# Reading a Helical Binder Against a Gag-Domain Surface

The target is a retrotransposon gag domain-containing protein from an unclassified Candidatus Bathyarchaeota archaeon; the sequence shown may be one domain of it. The binder is a 67-residue minibinder with three helices.

Target sequence: MWKARTMPKTGEEVKRFFDCLLERRFSEAERLLENIRRGRLGGEEFKAGYLKALEGMLLSSRSGDERDFLNRASLTPQNLKRYGREFRRIMKMGVKPPFDQGFLSAWMDLISHRLGSQGSPKR

Starting binder sequence: MTREEVEELVRERAKKQGVTDEEIIKKVAEEVYNFAKRLDLDIKDKDIKYMLAVRAYKDLKELINLQ

Here is the predicted structure of the unmutated complex.
Amino acid sequence: MWKARTMPKTGEEVKRFFDCLLERRFSEAERLLENIRRGRLGGEEFKAGYLKALEGMLLSSRSGDERDFLNRASLTPQNLKRYGREFRRIMKMGVKPPFDQGFLSAWMDLISHRLGSQGSPKR
Amino acid sequence: MTREEVEELVRERAKKQGVTDEEIIKKVAEEVYNFAKRLDLDIKDKDIKYMLAVRAYKDLKELINLQ
Repeated sequence: MWKARTMPKTGEEVKRFFDCLLERRFSEAERLLENIRRGRLGGEEFKAGYLKALEGMLLSSRSGDERDFLNRASLTPQNLKRYGREFRRIMKMGVKPPFDQGFLSAWMDLISHRLGSQGSPKR
Repeated sequence: MTREEVEELVRERAKKQGVTDEEIIKKVAEEVYNFAKRLDLDIKDKDIKYMLAVRAYKDLKELINLQ
């Protein structure tokens, strides 16, 4: 079982990567990807899948395509929770190769990060 | 879900990246289609379609870099 949050250095770099994506700081996001690529992130196949998702998210965000998940105006807490439930359902469907687990886990981490950010104290 | 639906998704993303090589587009479409079939994903679901698009972006870049 892989838990990005139990490897503080890599987990922190992934969270910063998501922040950079959402703030459109793409050069910094790319540097963070290089660090993550050098770090430990599960087994080889899991890491390959995880990185494919992160790299794809960067490319998608740079595209500005309104159909892409990160660029959609409808990213509300309710929609993020629905996406989280959908991806968890997919993760539970049958046995998955480690590559697919890595890819889906990156999406789960993004959704969890967004939901955690939206839970900031009021003021 | 059809191979044609996946291929259209990939072509739209290839256009965004300036990729015109038909062999690359078809190879990526095959990879994305097999991924979607392996996980029983419904490309008509907009959230799933976007996840597949993210994969397509990276797959396209990988094949361009291999040339």

Every structure here is a computed model, and every stated effect on binding comes from a computational score of the interface, not from an experiment.

In the starting model, binder helices 2 and 3 cover a greasy patch on the target. Met51 packs against the target's Phe87, Phe103, Leu104 and Trp107, Val54 sits near Met57 and Trp107, and Leu39 rests on Lys96 and Leu104. Charged pairs surround this patch: binder Arg38 with target Asp100, Arg13 with Asp65, Asp47 with Arg82, and Asp59 and Glu62 with Lys52. Tyr57 packs on Leu59 and hydrogen-bonds to Ser63.

Each mutant below is compared with the parent, the best design so far.

## 1. Leucine in place of Arg13

Arg13 lies in binder helix 1. Following substitution by leucine, how does the mutant compare with the parent in predicted binding?

Result: It is predicted to bind worse than the parent, which stays unchanged. Arg13 forms a salt bridge with the target's Asp65, although target Arg67, a like charge, is close by. Leu13 makes only slight contact with either residue. The likely cost is the lost charge pairing, which leucine cannot replace. Two contacts elsewhere also disappear: Leu41 with Ile90 and Asp47 with Arg82.

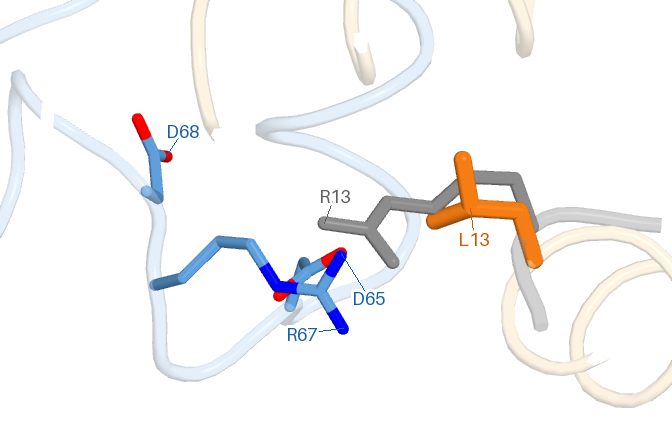
Leucine in place of Arg13, with the old side chain gray, the new one orange, and target residues Asp65, Arg67 and Asp68 blue. These views use one predicted model apiece and draw its polar contacts as dashes; the text follows the consensus of the predictions, so the two can differ.

## 2. Leucine in place of Met51

Met51 lies in binder helix 3. Indicate whether leucine here raises, lowers or preserves predicted binding.

Result: It roughly preserves it, and the parent is kept. Met51 packs on the target's Phe87, Phe103, Leu104 and Trp107; Leu51 keeps all of these but Leu104. Both side chains are greasy and similar in size, which probably explains the tolerance. Tyr57 also loses its hydrogen bond to Ser63, without a clear predicted penalty overall.

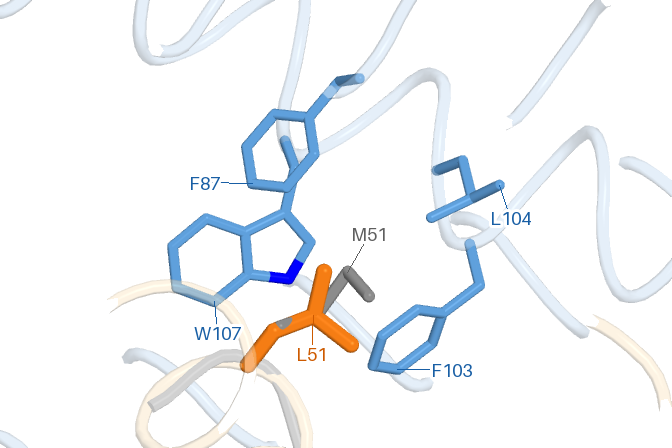
Leucine in place of Met51, shown with target residues Phe87, Phe103, Leu104 and Trp107.

## 3. Lysine in place of Met51

The same position now receives a charged side chain. Would lysine strengthen the binder's predicted grip?

Result: No, the grip is predicted to be far weaker, and the parent stays. Met51 sits among the target's Phe87, Phe103, Leu104 and Trp107. With Lys51, the modelling cannot place the binder with confidence, so no new contacts can be read. A positive charge probably suits this greasy, aromatic pocket poorly, whereas leucine is tolerated.

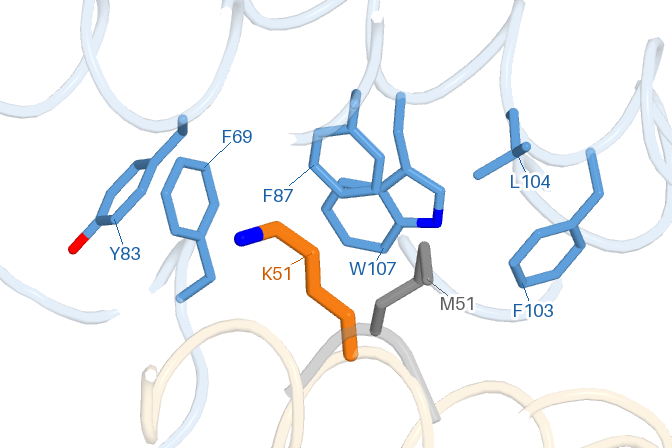
Lysine in place of Met51, shown with target residues Phe69, Tyr83, Phe87, Phe103, Leu104 and Trp107.

## 4. Arginine in place of Leu39

Leu39 lies in binder helix 2. Following substitution by arginine, how does the mutant compare with the parent in predicted binding?

Result: It is predicted to bind far worse, so the parent is retained. Leu39 packs on the target's Lys96 and Leu104. The arginine mutant has no reliably modelled position on the target. One plausible reason is that arginine brings a positive charge toward Lys96, which is also positive.

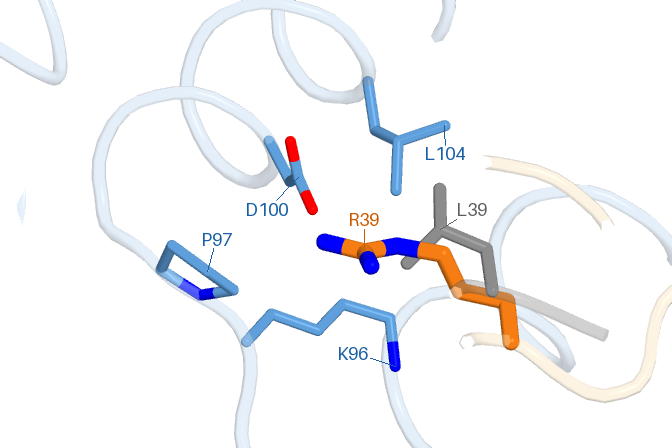
Arginine in place of Leu39, with the mutant laid onto the earlier design's pose, near target residues Lys96, Pro97, Asp100 and Leu104.

## 5. Serine in place of Leu41

Leu41 lies in the loop between binder helices 2 and 3. Indicate whether serine here raises, lowers or preserves predicted binding.

Result: Predicted binding is about the same, and the parent is kept. Leu41 packs on the target's Ile90, while Ser41 has no lasting contact. Arg13 also loses its salt bridge with Asp65, and Leu39 its packing on Lys96. These losses would suggest a weaker binder, so the contacts do not explain the near-neutral outcome.

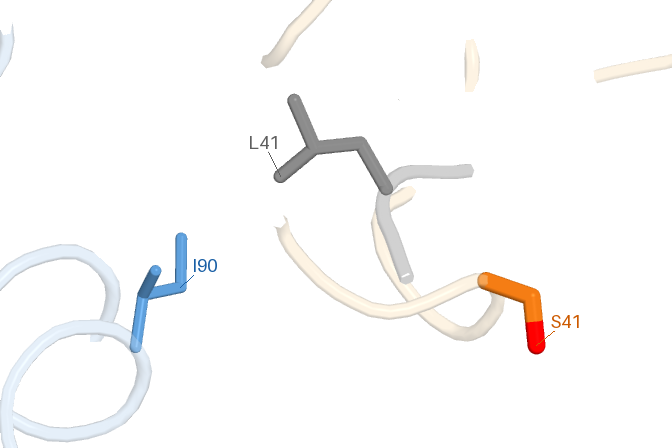
Serine in place of Leu41, shown with target residue Ile90.

## 6. Glutamate in place of Arg38

Arg38 lies in binder helix 2. Would glutamate strengthen the binder's predicted grip?

Result: No, it is predicted to weaken it, and the parent stays. Arg38 forms a salt bridge with the target's Asp100. Glu38 reverses the charge, and its remaining listed contact is a hydrogen bond from its backbone to Lys96. Placing a negative charge near Asp100 is probably unfavorable. The whole pose also shifts, losing Glu12 with Arg67, Leu41 with Ile90 and Asp47 with Arg82.

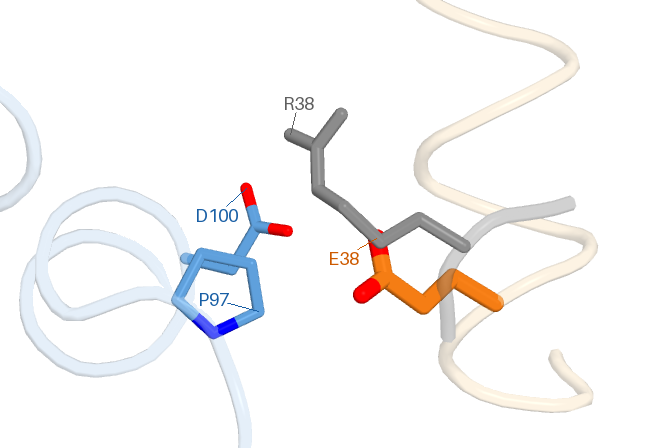
Glutamate in place of Arg38, shown with target residues Pro97 and Asp100.

## 7. Isoleucine in place of Asp40

Asp40 lies in the loop after binder helix 2. Following substitution by isoleucine, how does the mutant compare with the parent in predicted binding?

Result: It is predicted to bind far worse, and the parent is unchanged. Asp40 has only a marginal contact with the target's Met93, and the isoleucine mutant gives no dependable pose. So small an original contact does not account for so large a predicted loss.

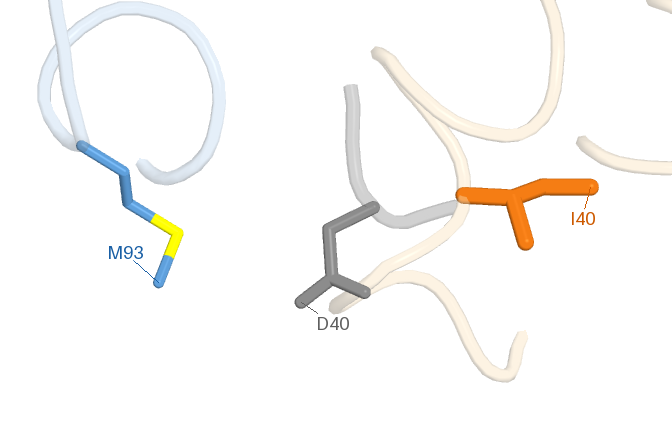
Isoleucine in place of Asp40, shown with target residue Met93.

## 8. Proline in place of Glu62

Glu62 lies in binder helix 3. Indicate whether proline here raises, lowers or preserves predicted binding.

Result: It is predicted to lower it, so the parent is retained. Glu62 forms a salt bridge with the target's Lys52, though it is also near the like-charged Glu55. Pro62 holds no steady contact and, being uncharged, cannot restore that bridge, a likely part of the loss. Asp45 gains contact with Tyr83, but Glu12 loses Arg67 and Leu41 loses Ile90.

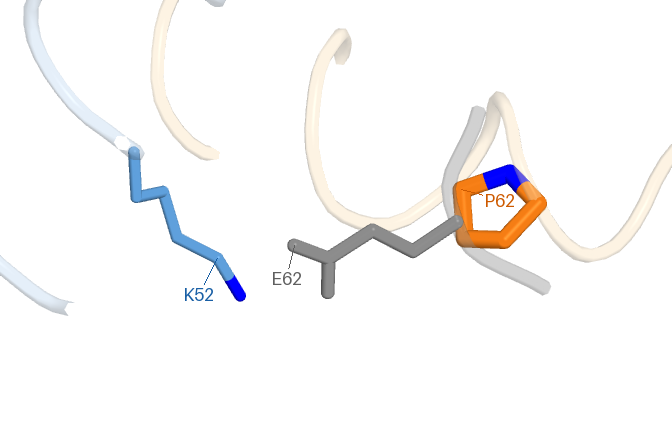
Proline in place of Glu62, shown with target residue Lys52.

## 9. Phenylalanine in place of Leu39

Position 39 in helix 2 now receives a large aromatic side chain. Would phenylalanine strengthen the binder's predicted grip?

Result: No, the grip is predicted to be weaker, and the parent stays. Leu39 touches the target's Lys96 and Leu104; Phe39 touches these plus Ile90 and Asp100. Nearby, Phe35 gains Leu104 and Arg55 gains a salt bridge with Asp100. However, Arg13 loses its bridge to Asp65. Perhaps the extra bulk disturbs the fit, but the contacts alone do not settle it.

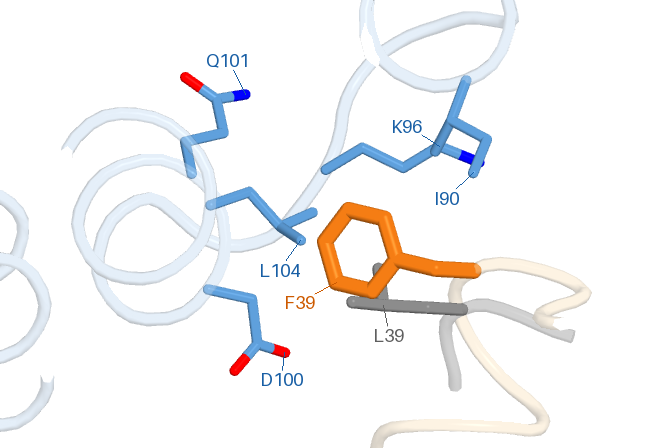
Phenylalanine in place of Leu39, shown with target residues Ile90, Lys96, Asp100, Gln101 and Leu104.

## 10. Phenylalanine in place of Gln17

Gln17 lies in binder helix 1. Following substitution by phenylalanine, how does the mutant compare with the parent in predicted binding?

Result: It is predicted to bind comparably, and the parent is kept. Neither Gln17 nor Phe17 holds a steady contact with the target, which fits the small effect. Elsewhere, Asp45 gains Tyr83 and Tyr57 gains Asp65, while Glu12 loses Arg67 and Asp47 loses Arg82.

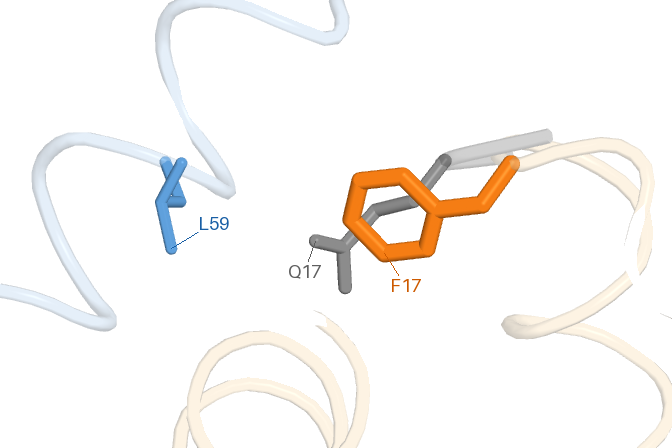
Phenylalanine in place of Gln17, shown with target residue Leu59.

## 11. Glycine in place of Lys58

Lys58 lies in binder helix 3. Indicate whether glycine here raises, lowers or preserves predicted binding.

Result: It is predicted to raise it, and Gly58 is carried forward in the new parent. Lys58 packs on the target's Lys52 and forms a salt bridge with Glu55; Gly58 only grazes Lys52 and Gly56. Losing a bridge should not help by itself. Meanwhile, Val54 gains Phe103, Lys61 gains Glu55, and Glu62 no longer sits close to like-charged Glu55, a change that may contribute.

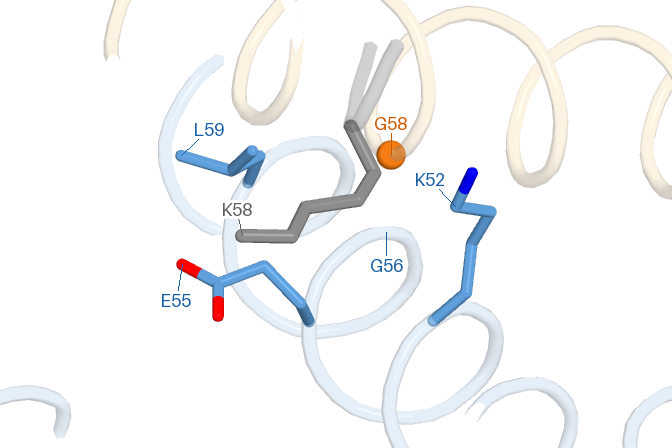
Glycine in place of Lys58, shown with target residues Lys52, Glu55, Gly56 and Leu59.

## 12. Threonine in place of Val54

Val54 lies in binder helix 3. Would threonine strengthen the new parent's predicted grip?

Result: No, predicted binding stays roughly where it was, and the Gly58 parent is kept. Val54 packs on the target's Ala53, Gly56, Met57, Phe103 and Trp107; Thr54 retains only Gly56 and Trp107. Leu39 gains Asp100. Threonine's similar size may let it fit despite being more polar.

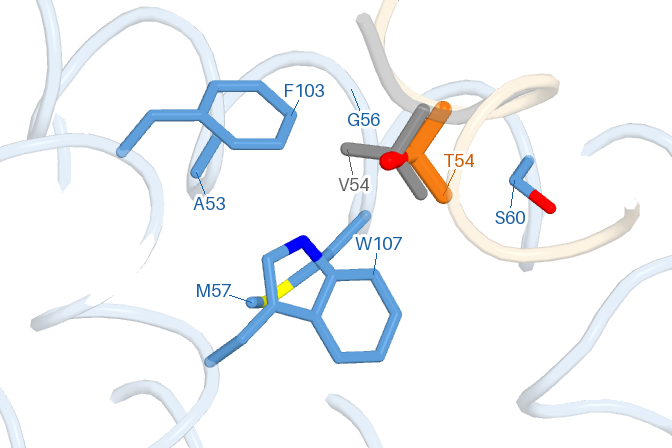
Threonine in place of Val54, shown with target residues Ala53, Gly56, Met57, Ser60, Phe103 and Trp107.

## 13. Glycine in place of Asp59

Asp59 is next to Gly58 in helix 3. Following substitution by glycine, how does the mutant compare with the parent in predicted binding?

Result: It is predicted to bind worse, so the parent stays. Asp59 forms a salt bridge with the target's Lys52, which Gly59 can only brush against. Loss of the negative charge is the likely reason. Asp45 also loses a salt bridge with Arg82.

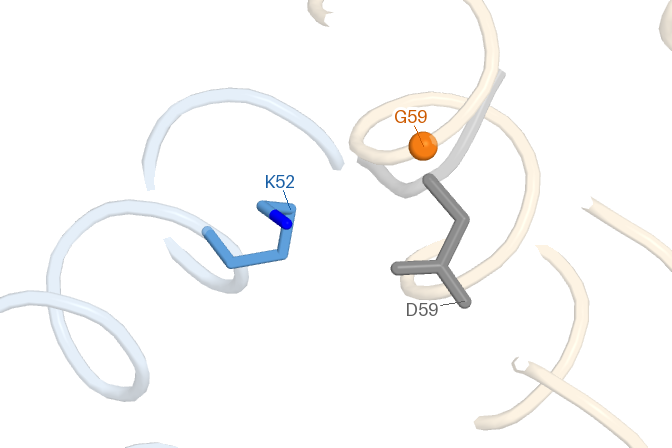
Glycine in place of Asp59, shown with target residue Lys52.

## 14. Asparagine in place of Lys44

Lys44 lies in the loop before binder helix 3. Indicate whether asparagine here raises, lowers or preserves predicted binding.

Result: It is predicted to raise it, and Asn44 joins Gly58 in the parent. Neither Lys44 nor Asn44 holds a steady contact in this comparison. Elsewhere, Tyr57 gains packing and a hydrogen bond with the target's Asp65, while Glu12 loses its bridge to Arg67 and Tyr50 loses Asp68. How the loop change might produce these shifts is unclear.

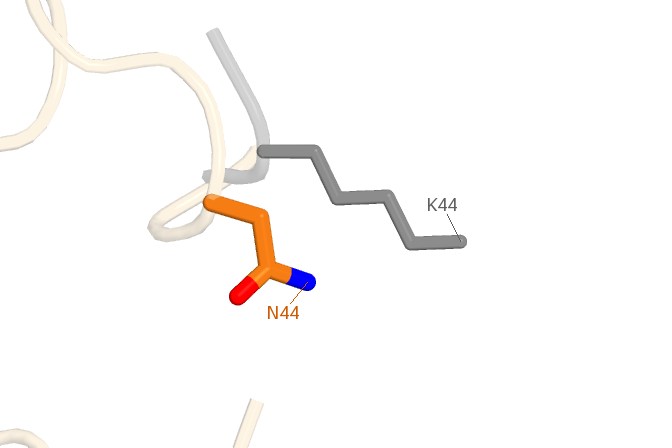
Asparagine in place of Lys44, with no target residue close enough to be drawn.

## 15. Leucine in place of Ile48

Ile48 lies in binder helix 3. Would leucine strengthen the binder's predicted grip?

Result: Yes, it is predicted to strengthen it, and Leu48 is carried forward with Gly58 and Asn44. Ile48 packs on the target's Phe87, but Leu48 has no steady contact. Instead, Leu41 gains Phe87, and the backbones of Arg38 and Asp42 gain hydrogen bonds to Lys96 and Arg82. Met51 loses Phe103. The gains may outweigh the losses, but that is only an inference.

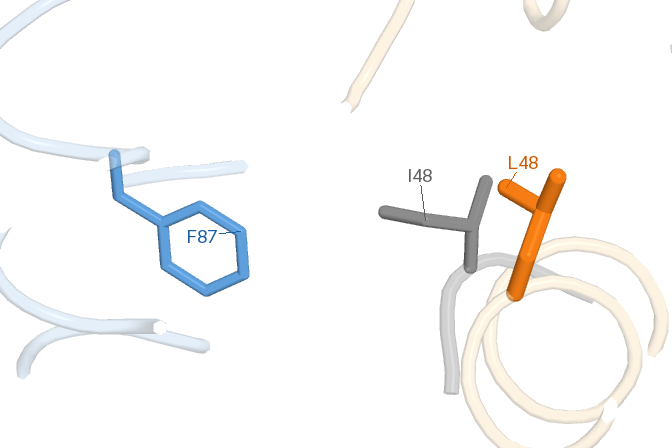
Leucine in place of Ile48, shown with target residue Phe87.

## 16. Phenylalanine in place of Tyr57

Tyr57 lies in binder helix 3. Following substitution by phenylalanine, how does the mutant compare with the parent in predicted binding?

Result: It is predicted to bind far worse, and the parent is retained. Tyr57 packs on the target's Leu59, Ser60 and Asp65 and hydrogen-bonds to Ser63 and Asp65. Phe57 still packs on Leu59, Ser60 and Ser63, but lacks the hydroxyl and loses both hydrogen bonds. That is probably a major part of the cost, though Arg13 also loses a bridge to Glu66.

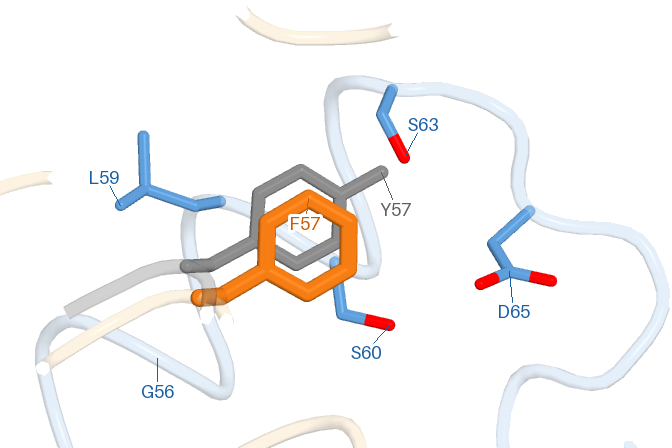
Phenylalanine in place of Tyr57, shown with target residues Gly56, Leu59, Ser60, Ser63 and Asp65.

## The best design

The overall best is the parent from the last comparison, carrying Gly58, Asn44 and Leu48. It is predicted to bind far better than the starting design, with a confidently modelled interface. In this final model, Asn44 does hydrogen-bond to the target's Tyr83.

Final binder sequence: MTREEVEELVRERAKKQGVTDEEIIKKVAEEVYNFAKRLDLDINDKDLKYMLAVRAYGDLKELINLQ

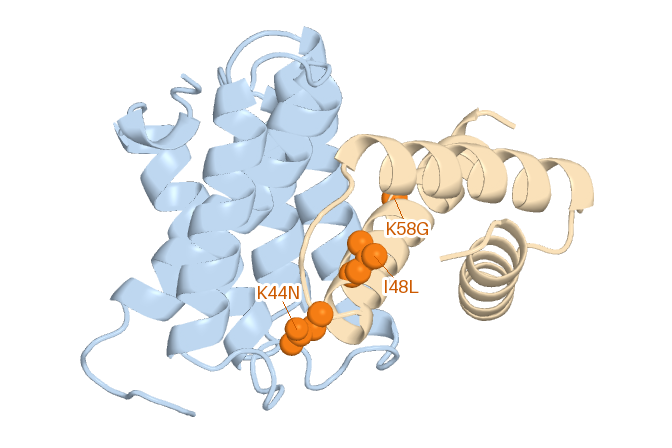
The whole final complex, with the target pale blue, the binder pale orange, and side chains that differ from the start as orange spheres.

## What this target wants from a binder

The predictions favor a greasy center with matched charges around it. Position 51 needs an uncharged, greasy side chain facing Phe87 and Trp107: methionine and leucine both serve, while lysine is strongly disfavored. Position 39 favors leucine over arginine or phenylalanine, so extra contacts alone are no guarantee. Position 54 accepts valine or threonine.

At the rim, the predictions favor arginine at 13 near Asp65 and at 38 near Asp100, and aspartate at 59 near Lys52. Glutamate at 62 outperforms proline, but that comparison cannot separate lost charge from proline's effect on the helix. Tyrosine at 57 is strongly favored over phenylalanine, so both its ring and its hydroxyl seem worth keeping.

Glycine at 58, asparagine at 44 and leucine at 48 are favored for reasons the local contacts only partly reveal. Avoid isoleucine at 40, despite that position's marginal contact, and avoid placing charge in the greasy center or reversing it opposite Asp100.